# A helical minibinder against a DUF4783 domain

The starting design is an 84-residue minibinder that lays two helices across the strands of a DUF4783 domain-containing protein from Aureispira. Helix 1 reaches the target's A81, R83, Y89 and F106, while helix 2 runs from the target's E43, E118 and R120 toward its I91 and H78.

Target: MKTLLLLLVATTLYGQPDFKSVISAIKAGNTAGIGAYMDANVEVTVGDKDGIYAKSKAISVVSDFFKEHIPSNCSLVHSGAARDEASYYCIGNLSAKGAQYRVYIFFKKVGGTYLIQEMRFEKE

Starting binder: EEEEEEEEESEMVERIRDQILIIRRLLRRVKNRSDRRVLRRIKRRLERLLWSYLENGNFSEEEERLFGQLVRVVRAFRRRYLRQ

A model of the two together, with the target as the first chain:
């Protein structure tokens, strides 16, 4: 009958980062939207600029990158859980101003919510 | 709608991911600026190897050699900073 489906649905409700919303925000160049998923301090790497920044500065760094390299598309390539079960990562492909970038994003569960700990944009 | 989970990661993807996690643990402990810079560089190289493996399904001979070298360096950092 249908009892097994109820159990399967329950297991699929376990939390994961909202990878698609973050990727969609990147595609749109929506740095405020990305910032909603950031922890208080985020490591950001864009090109050869690299540092650990407070959230507002991290948003500014990413915004400056998008001003010079306007996103046209961003797609999720891969995502996975880390061994500690409290961390997740995703890998995306960003098209921006005719160039391709590899995107790596690391999330950690903080107070019941998955927040970005690191973002890396590397020209392919 | 139900999100598609990664059913099963290849053994190599898990190995690369584990090295990256070890580096993140090291970066919580290591305060020396030079060592931190080296660890971040290794992490970036491992992230590039992860991307390449996911895209191609394998490593080139050069990539296999690089991964082996990076694993050995991470092991040396682990012995220095995470062993008693």
């Amino acid at each position: 009958m249908k009892t097994l489906l109820l159990l399967l649905v329950a297991t699929t409700l376990y939390g994961q980062p909202d990878f698609k919303s973050v990727i969609s925000a990147i595609k749109a160049g929506n740095t405020a939207g990305i910032g909603a998923y950031m922890d208080a301090n985020v490591e950001v790497t864009v090109g050869d600029k690299d540092g650990i920044y407070a959230k507002s500065k991290a948003i500014s760094v990413v915004s400056d990158f998008f001003k010079e390299h306007i996103p046209s598309n961003c797609s999720l390539v891969h995502s996975g859980a880390a061994r500690d079960e409290a961390s997740y990562y995703c890998i995306g492909n960003l098209s921006a101003k005719g160039a391709q970038y590899r995107v790596y994003i690391f999330f950690k569960k903080v107070g019941g919510t998955y927040l970005i700990q690191e973002m890396r944009f590397e020209k392919e | 709608e139900e999100e598609e989970e990664e059913e099963e990661e290849s053994e190599m993807v898990e190995r690369i991911r584990d090295q990256i996690l070890i580096i993140r643990r090291l970066l919580r402990r290591v305060k020396n600026r030079s060592d931190r810079r080296v660890l971040r560089r290794i992490k970036r190289r491992l992230e590039r190897l992860l991307w390449s493996y996911l895209e191609n399904g394998n490593f080139s001979e050069e990539e296999e050699r690089l991964f082996g070298q990076l694993v050995r360096v991470v092991r040396a950092f682990r012995r220095r900073y995470l062993r008693q």

All structures and changes in binding here are computed, not measured. Each candidate is compared with the reference, the best design so far. Substitutions always refer to the binder.

## The start of helix 1

Problem: Does the E7R variant hold onto the target as well as the starting design?

Solution: No, it is predicted to hold on less well. E7 has no steady target contact, and the variant cannot be placed reliably, so contacts do not explain the cost of this charge reversal.

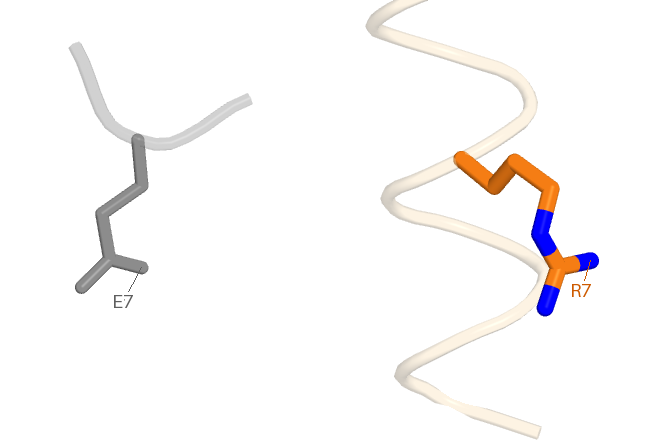
E7R overlaid on the earlier pose, with the old side chain gray, the new one orange, and no target residue (blue in these close-ups) near enough to draw. In every panel, a dashed line is a polar contact in that particular model; a bond that most other predictions lack is treated as absent in the text.

Problem: Would E2T strengthen the binder's grip?

Solution: No, predicted binding stays roughly where it was. Neither glutamate nor threonine at this tip of the helix steadily touches the target. The reference keeps E2.

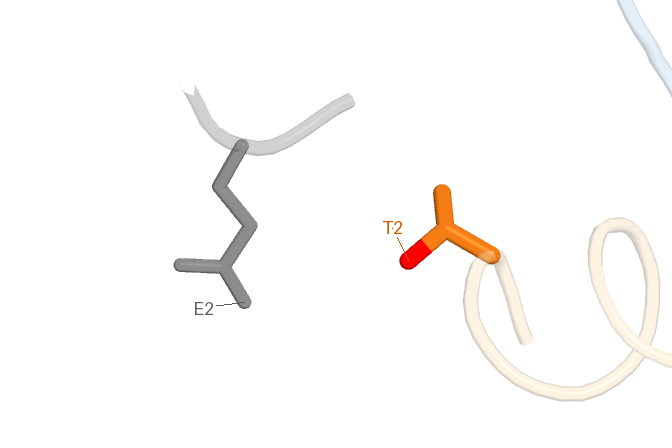
E2T, with no target residue close enough to draw.

Problem: After E6D, how well does the binder bind?

Solution: About as well as before, by prediction. E6 only grazes the target's H78, and the shorter aspartate makes no lasting contact, so little seems to be at stake. The reference is unchanged.

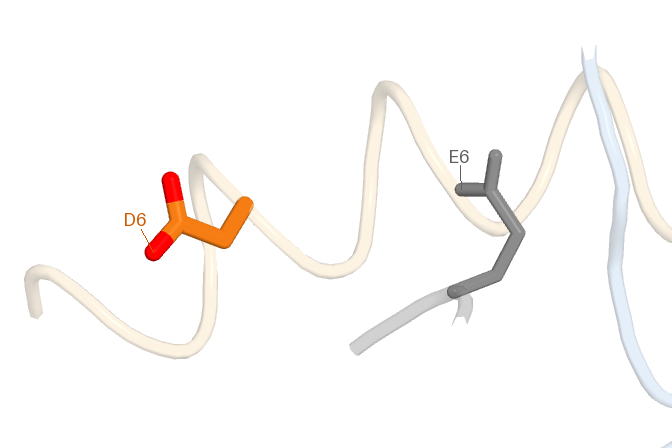
E6D, with no target residue within drawing range.

## Along helix 2

Problem: Where does R48P land relative to the reference?

Solution: Below it in predicted binding. The binder's R48 lies against the target's E122 and forms a salt bridge with it. The variant has no dependable pose. Proline lacks both the charge and a backbone NH for helical hydrogen bonding, and either loss could matter.

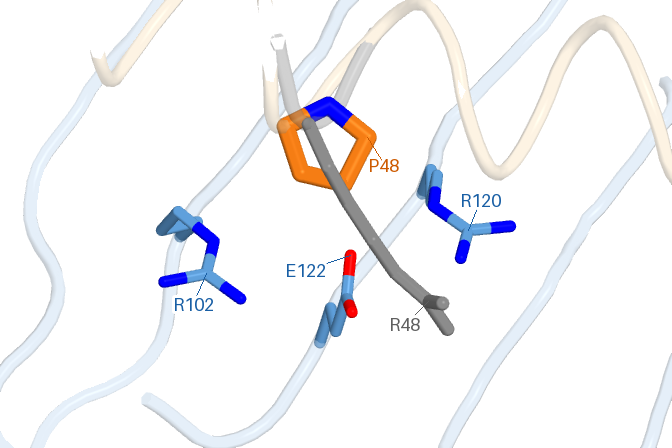
R48P overlaid on the earlier pose, beside the target's R102, R120 and E122.

Problem: Does K43F leave affinity intact?

Solution: No, predicted affinity drops. The binder's K43, on helix 2, pairs with the target's E118. An uncharged ring cannot make that salt bridge, a plausible cause, though the variant's placement is uncertain.

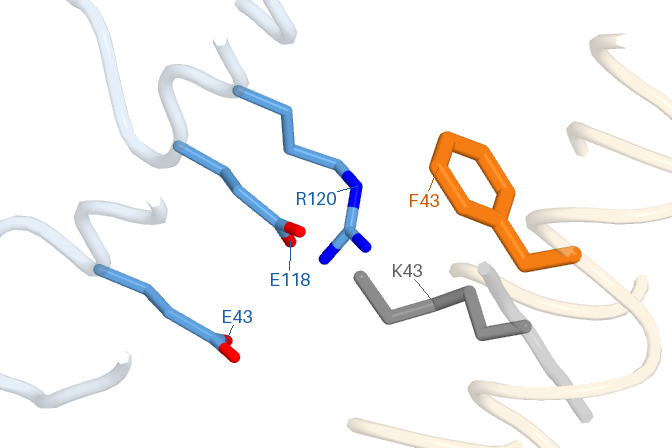
K43F near the target's E43, E118 and R120.

Problem: Does S10E+L54A hold onto the target as well as before?

Solution: Yes, and it is predicted to hold even better. Position 10, on helix 1, has no steady contact either way. On helix 2, L54 rests on the target's H78 and I91, whereas alanine just brushes its V77.

The pose shifts: the binder's R17 gains a hydrogen bond to the target's H78 and packing against G80, and the binder's D18 hydrogen-bonds to the target's R83 backbone. A smaller side chain may let the binder resettle, but neither substitution is tested alone. Both enter the reference.

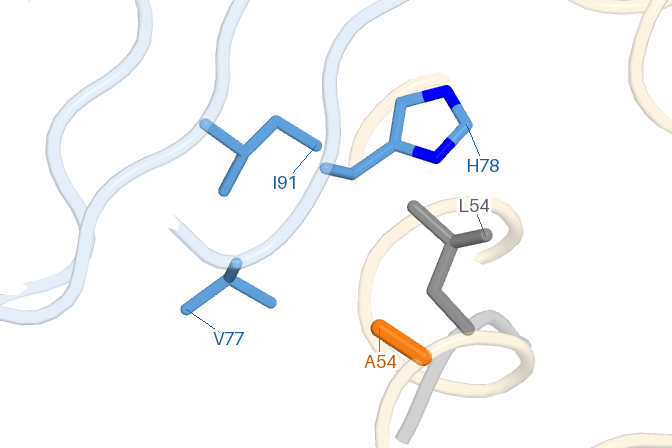
L54A with the target's V77, H78 and I91.

Problem: Would W51F strengthen the grip?

Solution: No, it is predicted to weaken it. In this reference, W51 on helix 2 spreads over the target's V77, I91, N93, R102 and E124. The smaller ring may cover too little of that surface in this pose, but no reliable structure of the variant confirms it.

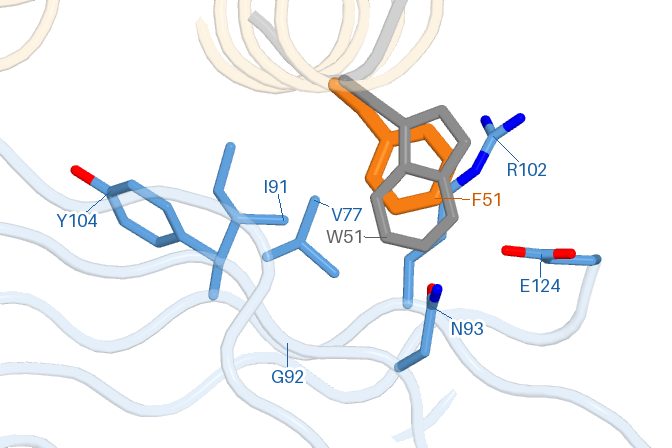
W51F among target residues including V77, I91, N93, R102 and E124.

## The middle of both helices

Problem: After D18W+K43I, how well does the binder bind?

Solution: Far less well, by prediction. On helix 1, D18 engages the target's R83 through packing, a backbone hydrogen bond and a salt bridge. On helix 2, K43 pairs with the target's E118, though close to the like-charged R120. Hydrophobic replacements can keep neither salt bridge, and no trustworthy pose emerges. The blame cannot be divided, although K43F also fares poorly without that charge.

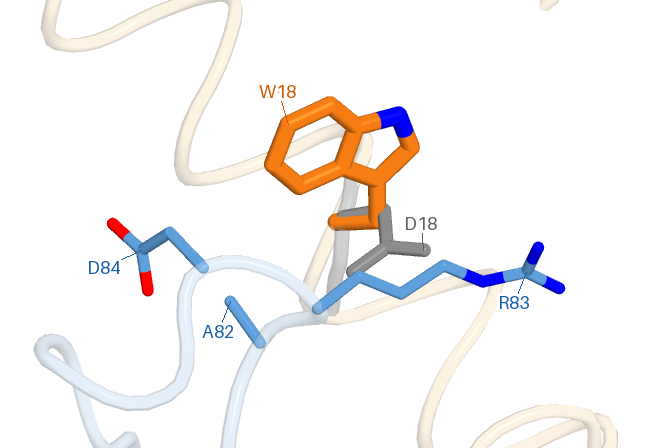
D18W overlaid on the earlier pose, by the target's A82, R83 and D84.

Problem: Where does R44W land relative to the reference?

Solution: Below it, as modelled. The binder's R44, on helix 2, leans on the target's R120 despite their like charges. Tryptophan removes that repulsion but may be too bulky or nonpolar here. With its pose unresolved, that remains a guess.

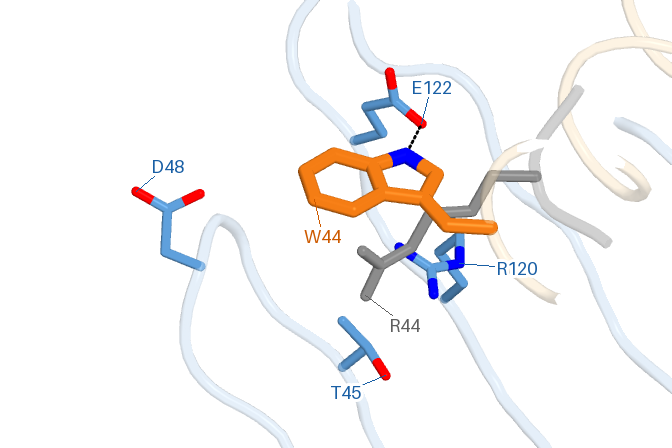
R44W near the target's T45, D48, R120 and E122.

Problem: Does R17F leave affinity intact?

Solution: It does more than that: predicted affinity rises sharply. On helix 1, R17 hydrogen-bonds to the target's H78 and A81 backbone and lies against G80 and A81. Phenylalanine instead nestles among the target's A81, A82, S87, Y88, Y89 and F106. Burying a ring in this largely nonpolar patch probably outweighs the lost hydrogen bonds.

Elsewhere, the binder's Y53 and A54 meet the target's H78, and its R24 pairs with the target's E43. Some helix 1 contacts go, including the hydrogen bond from D18 to the target's R83 backbone. F17 joins the reference.

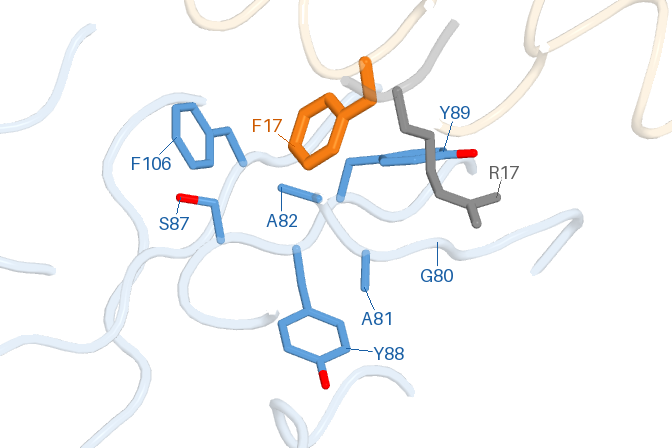
R17F amid the target's A81, A82, S87, Y88, Y89 and F106.

Problem: Does the F17K variant hold on as well as before?

Solution: No, its predicted hold is weaker. Lysine hydrogen-bonds to the target's A81 backbone, as arginine did, but gives up the ring's broad packing. The binder's Y53 also leaves the target's H78, and new contacts from its L21 and E47 apparently do not compensate. Both comparisons suggest that this patch prefers a ring to a flexible cation.

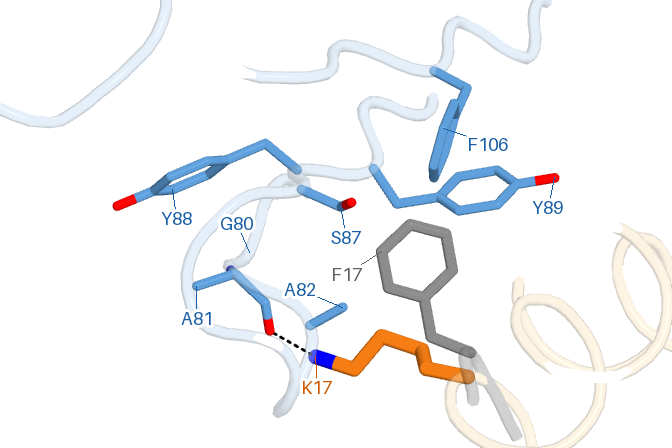
F17K beside target residues including A81, S87, Y89 and F106.

Problem: Would L50V strengthen the grip?

Solution: No, computed binding stays about level. Leucine and valine at this helix 2 position both rest on the target's Y89, so either hydrophobic side chain seems adequate. A few contacts are traded elsewhere, and the reference keeps L50.

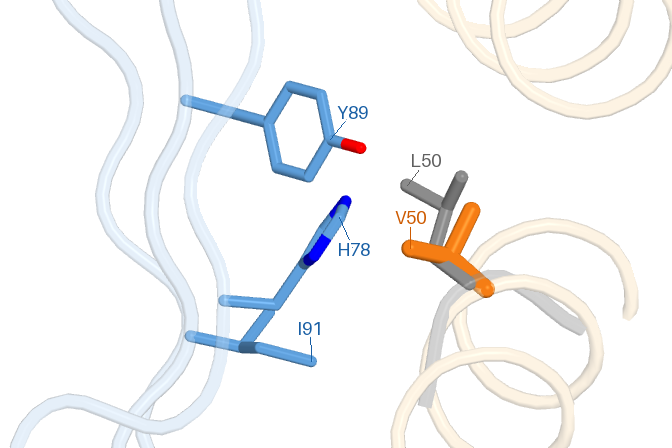
L50V with the target's H78, Y89 and I91.

## Around the target's Y104 and E118

Problem: After W51F, now alongside F17, how well does the binder bind?

Solution: Better than before, by prediction. Here W51 touches the target's I91, G92 and R102. Phenylalanine keeps I91 and R102 and reaches V103, Y104 and E122. The binder's E55 gains a salt bridge with the target's R102, while its R24 loses the one with the target's E43.

The same substitution fared worse earlier, and the two references differ only by R17F. That change probably reseats helix 2 so that the smaller ring fits: a substitution's value can depend on a distant residue. F51 is carried forward.

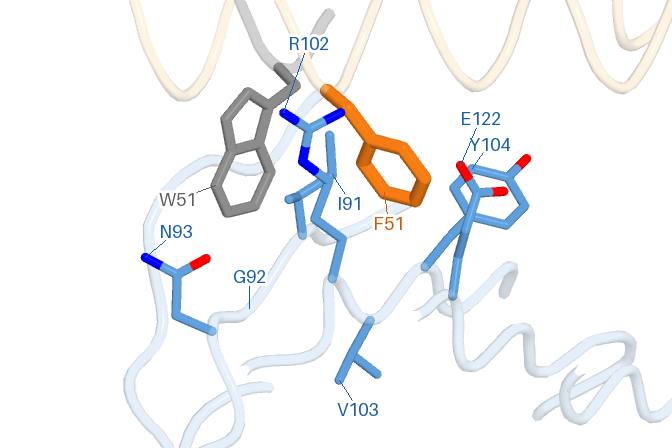
W51F against target residues including I91, R102, V103, Y104 and E122.

Problem: Where does R24E land relative to the reference?

Solution: Far below it in predicted binding. On helix 1, R24 lies on the target's F106 and forms a salt bridge with E118. Glutamate loses both and sits near the target's acidic E43 and E118. Attraction turned to repulsion likely explains the drop, despite some new contacts elsewhere.

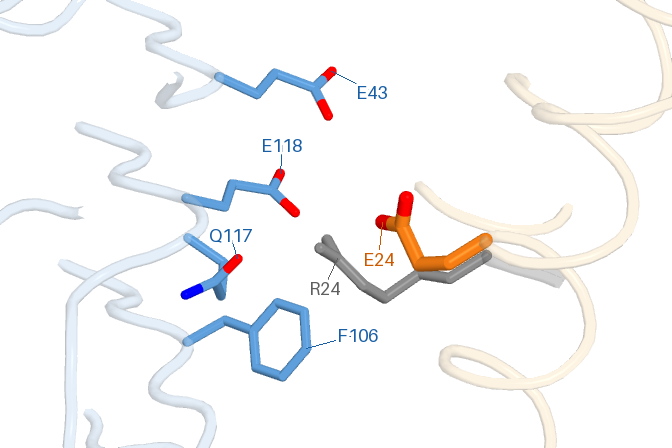
R24E facing the target's E43, F106, Q117 and E118.

Problem: Does F51Y leave affinity intact?

Solution: No, predicted affinity falls steeply. Tyrosine retains the target's I91 and R102 but loses V103, Y104 and E122. Its hydroxyl may be hard to accommodate, keeping the ring from seating as phenylalanine does. Tryptophan also misses those residues when F17 is present.

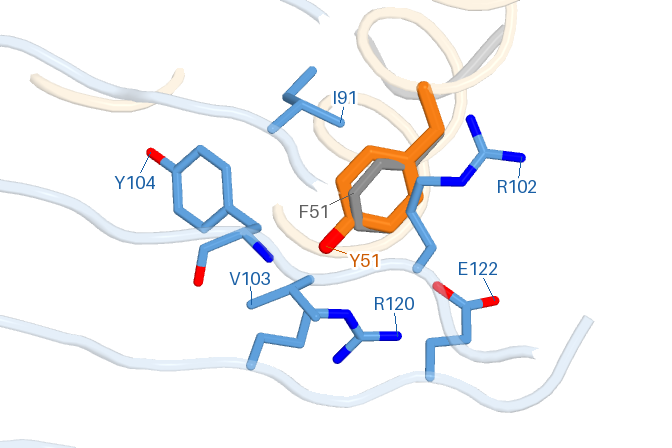
F51Y among the target's I91, R102, V103, Y104, R120 and E122.

Problem: Does the E47I variant hold on as well as before?

Solution: Yes, and its predicted hold improves. On helix 2, E47 touches the target's Y104 and pairs with R120, but lies close to the like-charged E118. Isoleucine packs against both Y104 and R120, and the binder's K43 gains a salt bridge with the target's E43. Nonpolar packing and relief from repulsion probably repay the lost ion pair. I47 enters the reference.

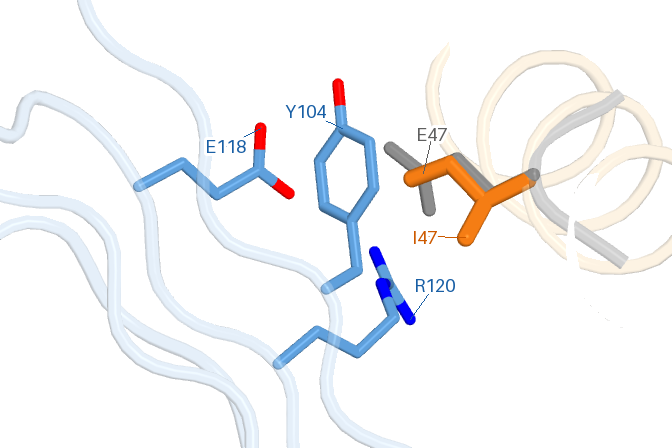
E47I with the target's Y104, E118 and R120.

## What the target asks of a binder

The best design carries S10E+R17F+E47I+F51 in place of W51, together with L54A. It has a confidently modelled interface and is predicted to bind far better than the start.

Final binder: EEEEEEEEEEEMVERIFDQILIIRRLLRRVKNRSDRRVLRRIKRRLIRLLFSYAENGNFSEEEERLFGQLVRVVRAFRRRYLRQ

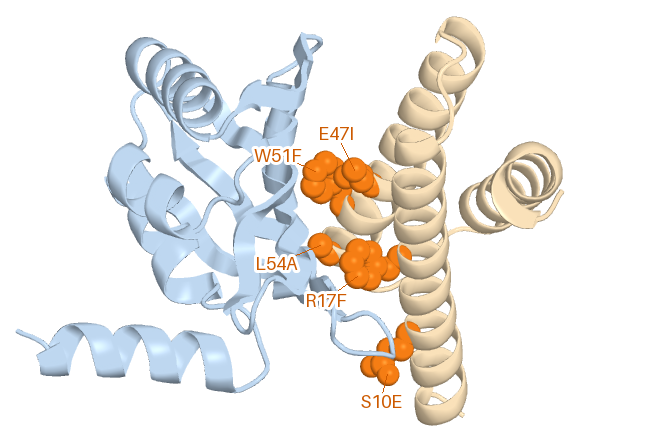
The final complex, with the target pale blue, the binder pale orange and side chains that differ from the start as orange spheres.

The predictions favor a nonpolar center. That means phenylalanine at binder position 17 against the target's Y89 and F106, isoleucine at 47 on the target's Y104 and, once F17 is present, phenylalanine at 51 between the target's I91 and Y104. Binder position 50 accepts leucine or valine, and alanine at 54 is favored, though tested only with S10E.

Around that center, they favor keeping complementary charges: binder R24 and K43 toward the target's E118, binder R48 toward its E122 and, less certainly, binder D18 toward its R83. They disfavor an acid at binder position 24, lysine at 17, tyrosine at 51, proline at 48, the aromatic replacements tried at 43 and 44 and, for unclear reasons, arginine at 7.